User: The target is Cyclic-phosphate processing Receiver domain-containing protein.

Target sequence: MKLYLDDVRDLPDDSFTLVRSYEEAVLFVKDNGIPPFISFDHDLGVDENENLLPTGYDFAKWLVDMDMDNIYKFPENFTFHVHSANPVGKANIEGYLNNYLKSR

Starting nanobody binder, numbered sequentially: EVQLVESGGGVVQPGGSLRLSCAASGFTFSDYNMEWVRQAPGKGPEWVSSILARRGFKLYADSVKGRFTISRDNSKNTLYLQMNSLRPEDTALYYCARGGGSAGDHGYFEPYYSSQGTLVTVSS

Co-folded model of the target and the binder:
Amino acid sequence: MKLYLDDVRDLPDDSFTLVRSYEEAVLFVKDNGIPPFISFDHDLGVDENENLLPTGYDFAKWLVDMDMDNIYKFPENFTFHVHSANPVGKANIEGYLNNYLKSR
Amino acid sequence: EVQLVESGGGVVQPGGSLRLSCAASGFTFSDYNMEWVRQAPGKGPEWVSSILARRGFKLYADSVKGRFTISRDNSKNTLYLQMNSLRPEDTALYYCARGGGSAGDHGYFEPYYSSQGTLVTVSS
């Protein structure tokens, strides 16, 4: 089971489940647990007042909190990709997750 | 009301050191993950380091690992960042942020970021 988080792009292939927002991603994990693979975008858009919506980086932080509290655990063979064109957002997600997964 | 107030920024030569502080109020500090984020001129925010409430895990961006040390003092509601071996590319406005709580709503997470920041300038 593979999760693809992106507010705009279509799925890369039929093996992915698409979620369009932080909230949808959180709901997916509540229903299914943390999947063995997640592909993250960083930029998930703005609300009607031009305020940033929660990002892929916010979702990555939420996943770590869930794993720390043993609410939803990363599967043993968990891997991820960041497909974002935002180099700062990509580095943030990769840095946070890689450092946590190495240190637990 | 939640407040985060940074201090300790300044001008320093390459190779120098600074210690940043973030005074927190309006929430139970010890229940929350805390982090440092920086923003260089013309760039988006960059995560620097986090210290998690549970187990005291410390996480660092690769660009600062080995040079920066995050810490917290729960008795003083204060977050710290010790920055050593500073480089010109560390020049940025540094913010502290409150992350997720260990006792909060596991289904919904809303981070709080300071609006103020403390400026660090590394130049010769």

Reply: All structures and binding outcomes here are computed predictions, not laboratory measurements.

User: What do the binder edits S50->G and Y108->H do in the first trial?

Reply: The variant is predicted to bind more weakly than the start. Binder S50, in CDR2, only grazes target Y96, and binder Y108 has no stable contact. The variant cannot be placed reliably, and these sparse contacts don't explain the loss.

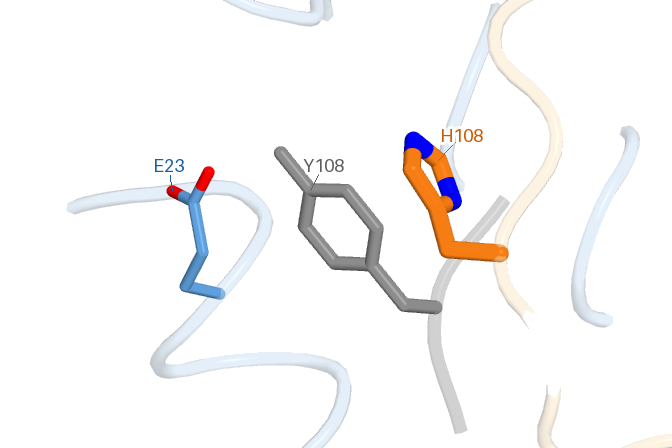
Y108->H overlaid on the earlier pose near target E23, with the old side chain gray, the new one orange and target residues blue. The close-ups each come from a single predicted structure, whose polar contacts are dashed; some don't hold up in repeat predictions, and the text doesn't count them.

User: What about N33->I with S102->T?

Reply: Predicted binding is weaker than the start's. Binder N33, in CDR1, hydrogen-bonds to target D65, while binder S102 brushes target D69. Isoleucine's side chain cannot make that bond, a plausible cost, though the new pose is uncertain.

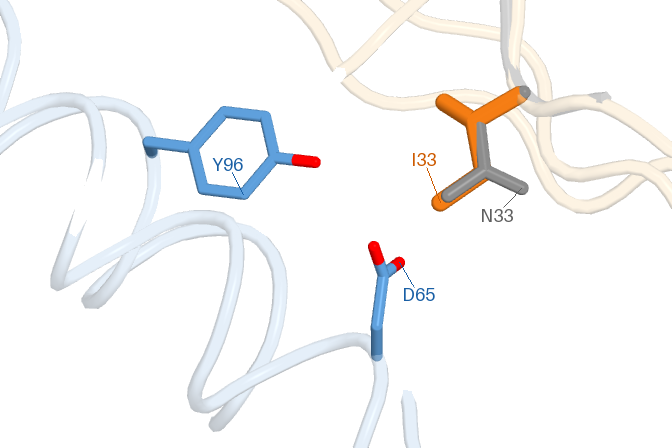
N33->I overlaid on the earlier pose beside target D65 and Y96.

User: And E35->Q, G100->Y and Y113->I?

Reply: This design is also predicted to bind more weakly, and its placement is unclear. Glutamine gives up binder E35's salt bridge to target K61. Binder G100 and Y113 lightly touch target D65 and K61 respectively, so replacing glycine with tyrosine may also cause crowding.

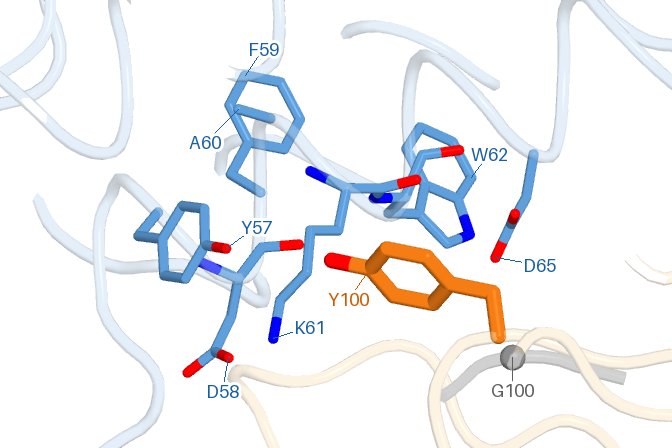
G100->Y overlaid on the earlier pose near target K61, W62 and D65.

User: How do F57->T, L59->F and Y113->L fare?

Reply: They weaken predicted binding, leaving no dependable pose. In CDR2, binder F57 rests against target M68, Y100 and R104, and binder L59 against target Y96, N99 and Y100. Threonine may cover too little surface and phenylalanine may be too bulky. Binder Y113 has little contact to lose.

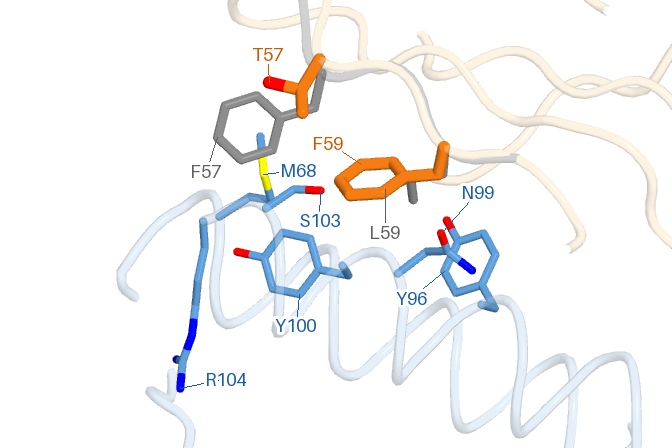
L59->F and F57->T overlaid on the earlier pose by target M68, Y96 and Y100.

User: What happens with E35->Y, S50->F and G107->A?

Reply: The variant is expected to bind more weakly, so the start remains the best design so far. The charge that pairs with target K61 is again removed, and two added rings may crowd the site, though their placement is unresolved. Binder G107 only skims target K30 and W62.

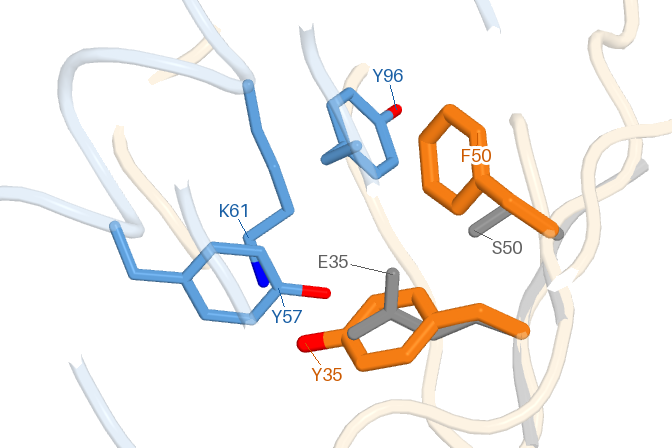
E35->Y and S50->F overlaid on the earlier pose near target Y57, K61 and Y96.

User: What about H106->Y with F109->P?

Reply: This variant is predicted to bind more tightly and becomes the best design so far. Binder H106 has a backbone hydrogen bond with target W62 and contacts target M66, D69 and I71; the tyrosine lies against target K30 and M66. Binder position 109 trades target W62 for Y22, P54 and D58, while binder Y108 gains target E23 and P54. Proline's rigid ring may reshape the loop favorably, but neither edit is tested alone.

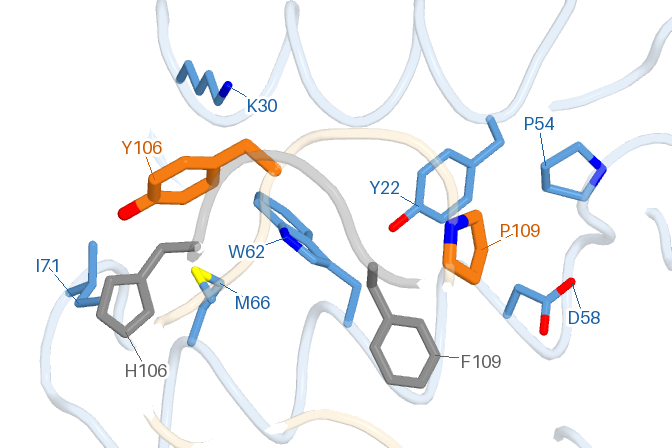
H106->Y and F109->P, with the old binder overlaid on the new pose, near target Y22, K30, P54, D58 and M66.

User: From there, what do Y106->F and Y108->R do?

Reply: Predicted binding is about the same, and neither edit is kept. Binder F106 retains target K30 and M66, adding target I71, Y72 and a backbone hydrogen bond with K30. Binder R108 loses the tyrosine's packing and only grazes target Y22, and binder P109 leaves target D58. Gains and losses may cancel.

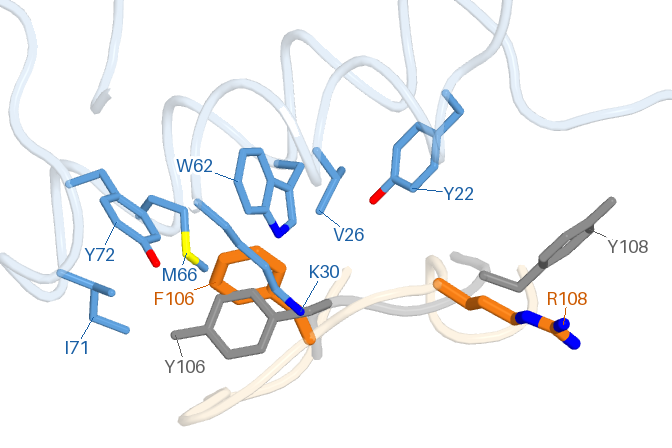
Y106->F and Y108->R with target Y22, K30, M66, I71 and Y72.

User: And L59->V with D105->G?

Reply: That design is predicted to bind much more weakly, with no trustworthy pose. Valine may be too short to reach target Y96 and Y100 as binder L59 does. Binder D105 hardly meets target W62, but glycine could loosen its loop.

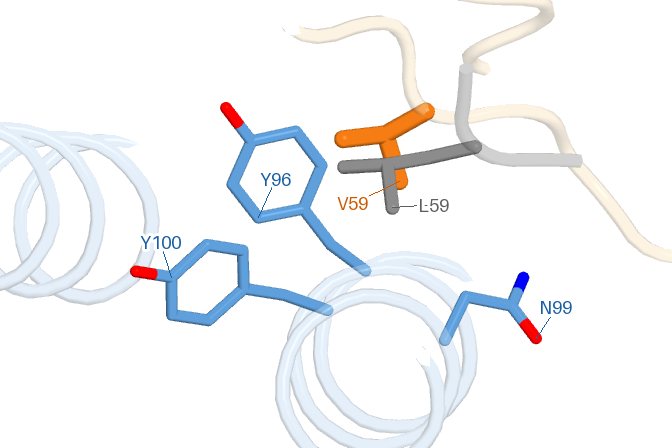
L59->V with target Y96, N99 and Y100.

User: What about R54->G and L59->N?

Reply: Modelled binding is far weaker, and the pose is uncertain. Glycine removes binder R54's salt bridge and packing with target D69, while asparagine offers a polar amide where leucine meets two target tyrosines. Either could be responsible.

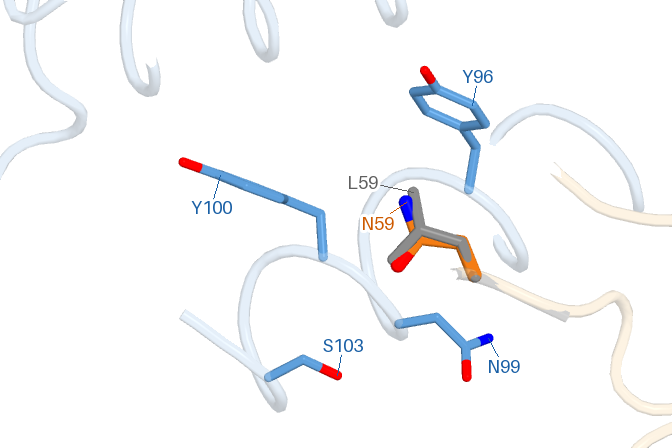
L59->N overlaid on the earlier pose by target Y96, N99 and Y100.

User: How about F57->L with L59->D?

Reply: The variant is predicted to bind much more weakly and cannot be placed with confidence. Binder F57 spans target M68, Y100, S103 and R104, which leucine may cover less well. Burying aspartate against the target's tyrosines would probably also be costly, since its charge must shed water.

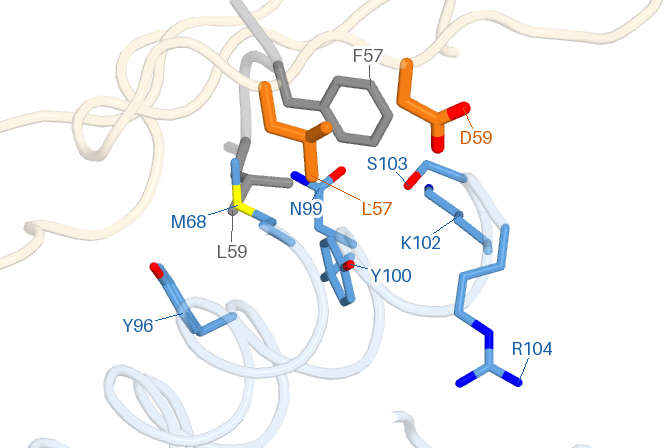
F57->L and L59->D with target M68, Y96, Y100, S103 and R104.

User: And L59->D paired with R55->G?

Reply: Predicted binding is again far weaker, without a reliable pose. Glycine removes the binder R55 side chain that leans on target M68. Both aspartate variants fare poorly, which points toward position 59 without isolating it.

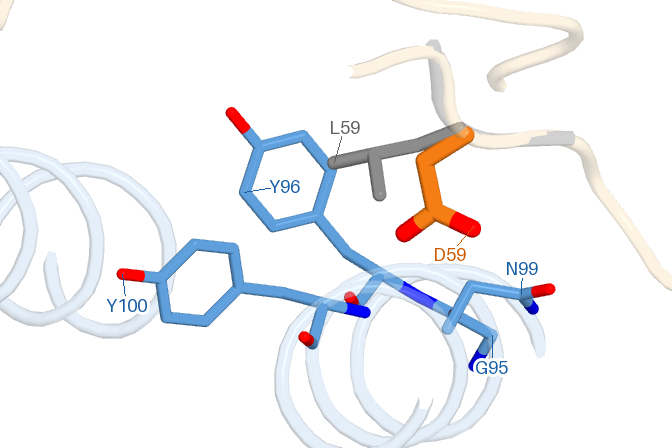
L59->D overlaid on the earlier pose near target G95, Y96, N99 and Y100.

User: What do L52->F, G56->N and Y106->G do?

Reply: Together they give a design predicted to bind much more tightly, now the best design so far. Binder L52 contacts target M68, whereas F52 also reaches target V64, plausibly filling a hydrophobic patch better. Binder position 56 has no lasting contact either way, and binder G106 gives up target K30 and M66, just brushing W62.

Hydrogen bonds appear from binder E35 to target Y57 and from binder D62 to target N99, while binder R54 and P109 lose packing with target D69 and D58 respectively. No single edit can take the credit.

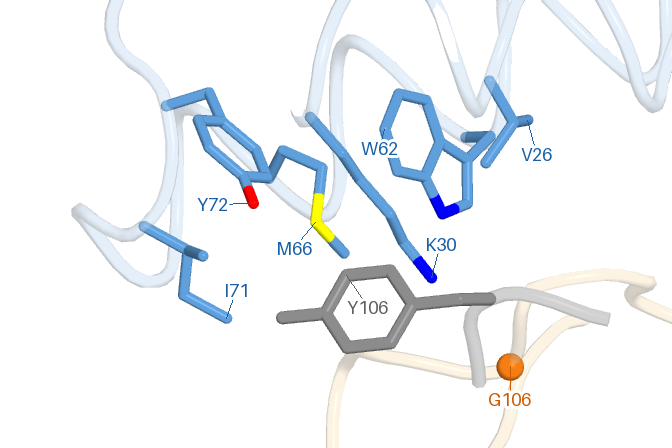
Y106->G with target K30, W62 and M66.

User: What about A53->Y and G106->Y on that design?

Reply: The result is predicted to bind more tightly, and both edits carry forward. Binder position 53 has no steady contact before or after, and binder Y106 only skims target V26, K30 and W62, so direct contacts explain little. The benefit may be indirect: binder R54 regains its packing with target D69, and binder K65 no longer sits near the like charge of target K102.

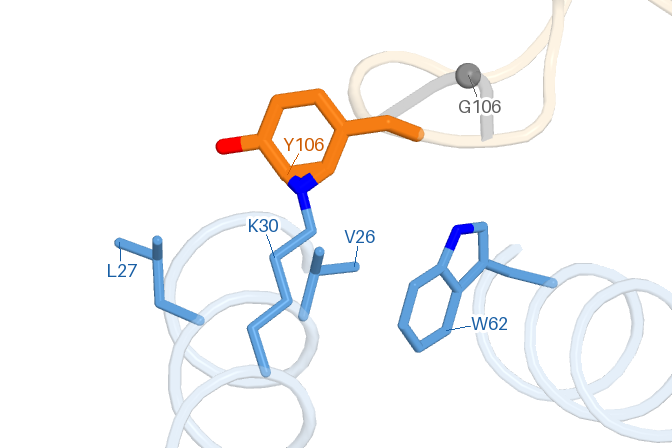
G106->Y with target V26, L27, K30 and W62.

User: How do L59->H, Y106->F and G107->R fare?

Reply: Predicted binding is much weaker than for the best design so far, and the placement is doubtful. Histidine is more polar than binder L59 and may fit poorly against target Y96, N99 and Y100. Binder Y106 and G107 make only glancing contacts, though arginine near target K30 could add repulsion.

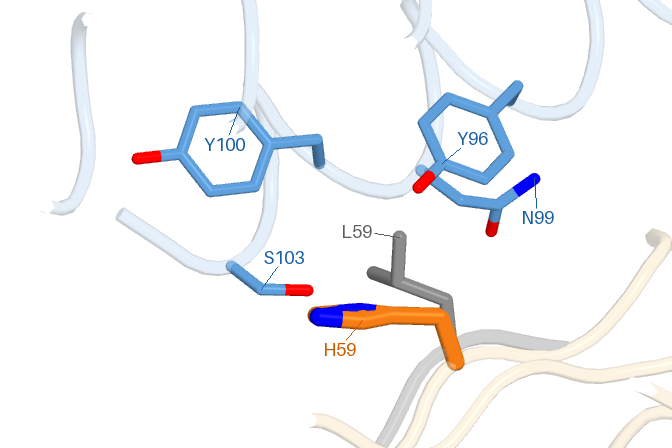
L59->H overlaid on the earlier pose by target Y96, N99 and Y100.

User: And N33->P with L59->N?

Reply: This variant is expected to bind far more weakly, with no settled pose. Proline cannot donate binder N33's hydrogen bond to target D65, and asparagine lacks binder L59's hydrophobic surface, so two parts of the interface may suffer at once.

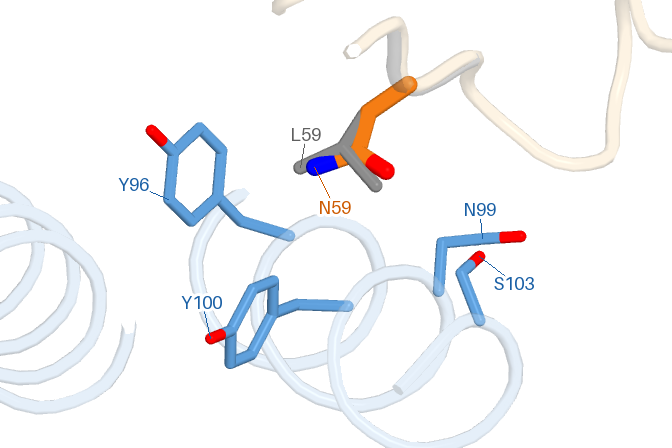
L59->N overlaid on the earlier pose near target Y96, N99, Y100 and S103.

User: What about N33->T and Y106->L?

Reply: The design is predicted to bind more weakly. Binder T33 just touches target D65 without the hydrogen bond, and binder L106 grazes only target K30. Binder Y53 gains a hydrogen bond to target D69 and binder Y108 meets target Y22, but binder R54 loses its packing with target D69. The losses apparently outweigh the gains.

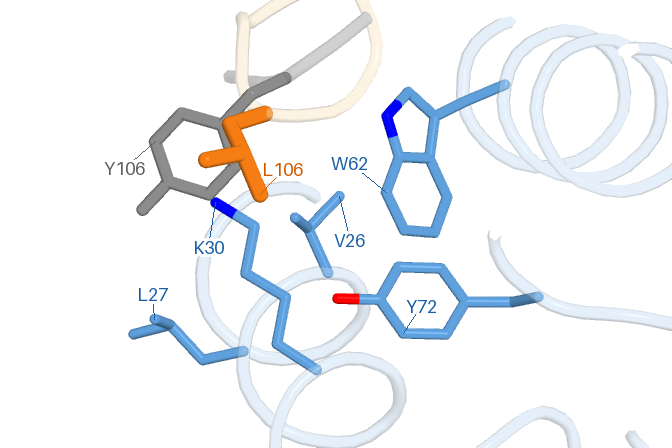
Y106->L with target V26, K30 and W62.

User: What happens with N33->V, F52->A and D105->L?

Reply: Predicted binding becomes much weaker, and the new contacts are unresolved. Valine's side chain cannot hydrogen-bond to target D65, and alanine removes the ring covering target V64 and M68. Both are likely costs, while binder D105 has only a faint contact with target W62 to lose.

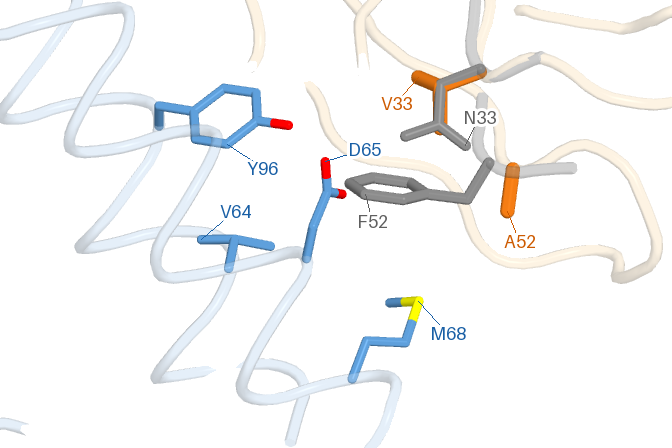
F52->A and N33->V overlaid on the earlier pose by target V64, D65, M68 and Y96.

User: Which design is best overall?

Reply: It is the one carrying L52->F, A53->Y, G56->N, H106->Y and F109->P. It is predicted to bind much more tightly than the start, with a confidently modelled interface.

Final sequence: EVQLVESGGGVVQPGGSLRLSCAASGFTFSDYNMEWVRQAPGKGPEWVSSIFYRRNFKLYADSVKGRFTISRDNSKNTLYLQMNSLRPEDTALYYCARGGGSAGDYGYPEPYYSSQGTLVTVSS

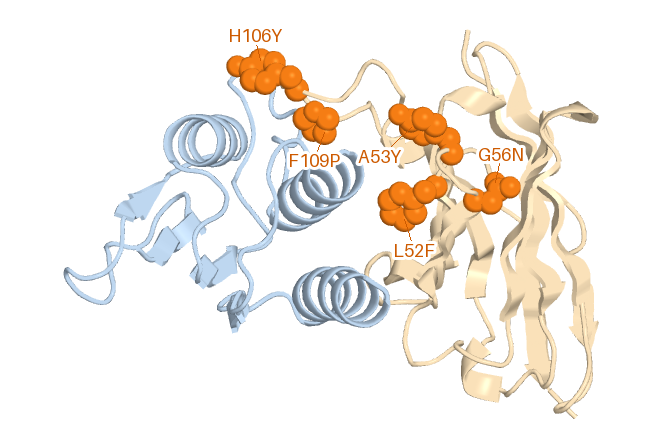
The final complex, with the target pale blue, the binder pale orange and side chains that differ from the start as orange spheres.

User: What does this target want from a binder?

Reply: The predictions favor hydrophobic side chains against its helices: binder W47 on target Y57, N92, G95 and Y96; binder F52 on target V64 and M68; binder F57 on target M68, Y100 and S103; and binder L59 on target Y96, N99 and Y100. Binder P109 adds compact packing against target Y22, P54 and D58.

They also favor matched polar partners. Binder E35 and R54 form salt bridges with target K61 and D69 respectively, and binder N33 hydrogen-bonds to target D65. Binder Y60, D62 and K65 hydrogen-bond to target N99, and binder P45 and W47 have backbone bonds with target N92.

Binder position 106 appears tolerant, but the predictions argue against removing those salt bridges, replacing binder N33 or shrinking binder F52 or F57. Every variant replacing binder L59, whether with a smaller, aromatic, polar or charged residue, is predicted to bind more weakly. Because the edits always come in combination, each of these preferences remains an inference.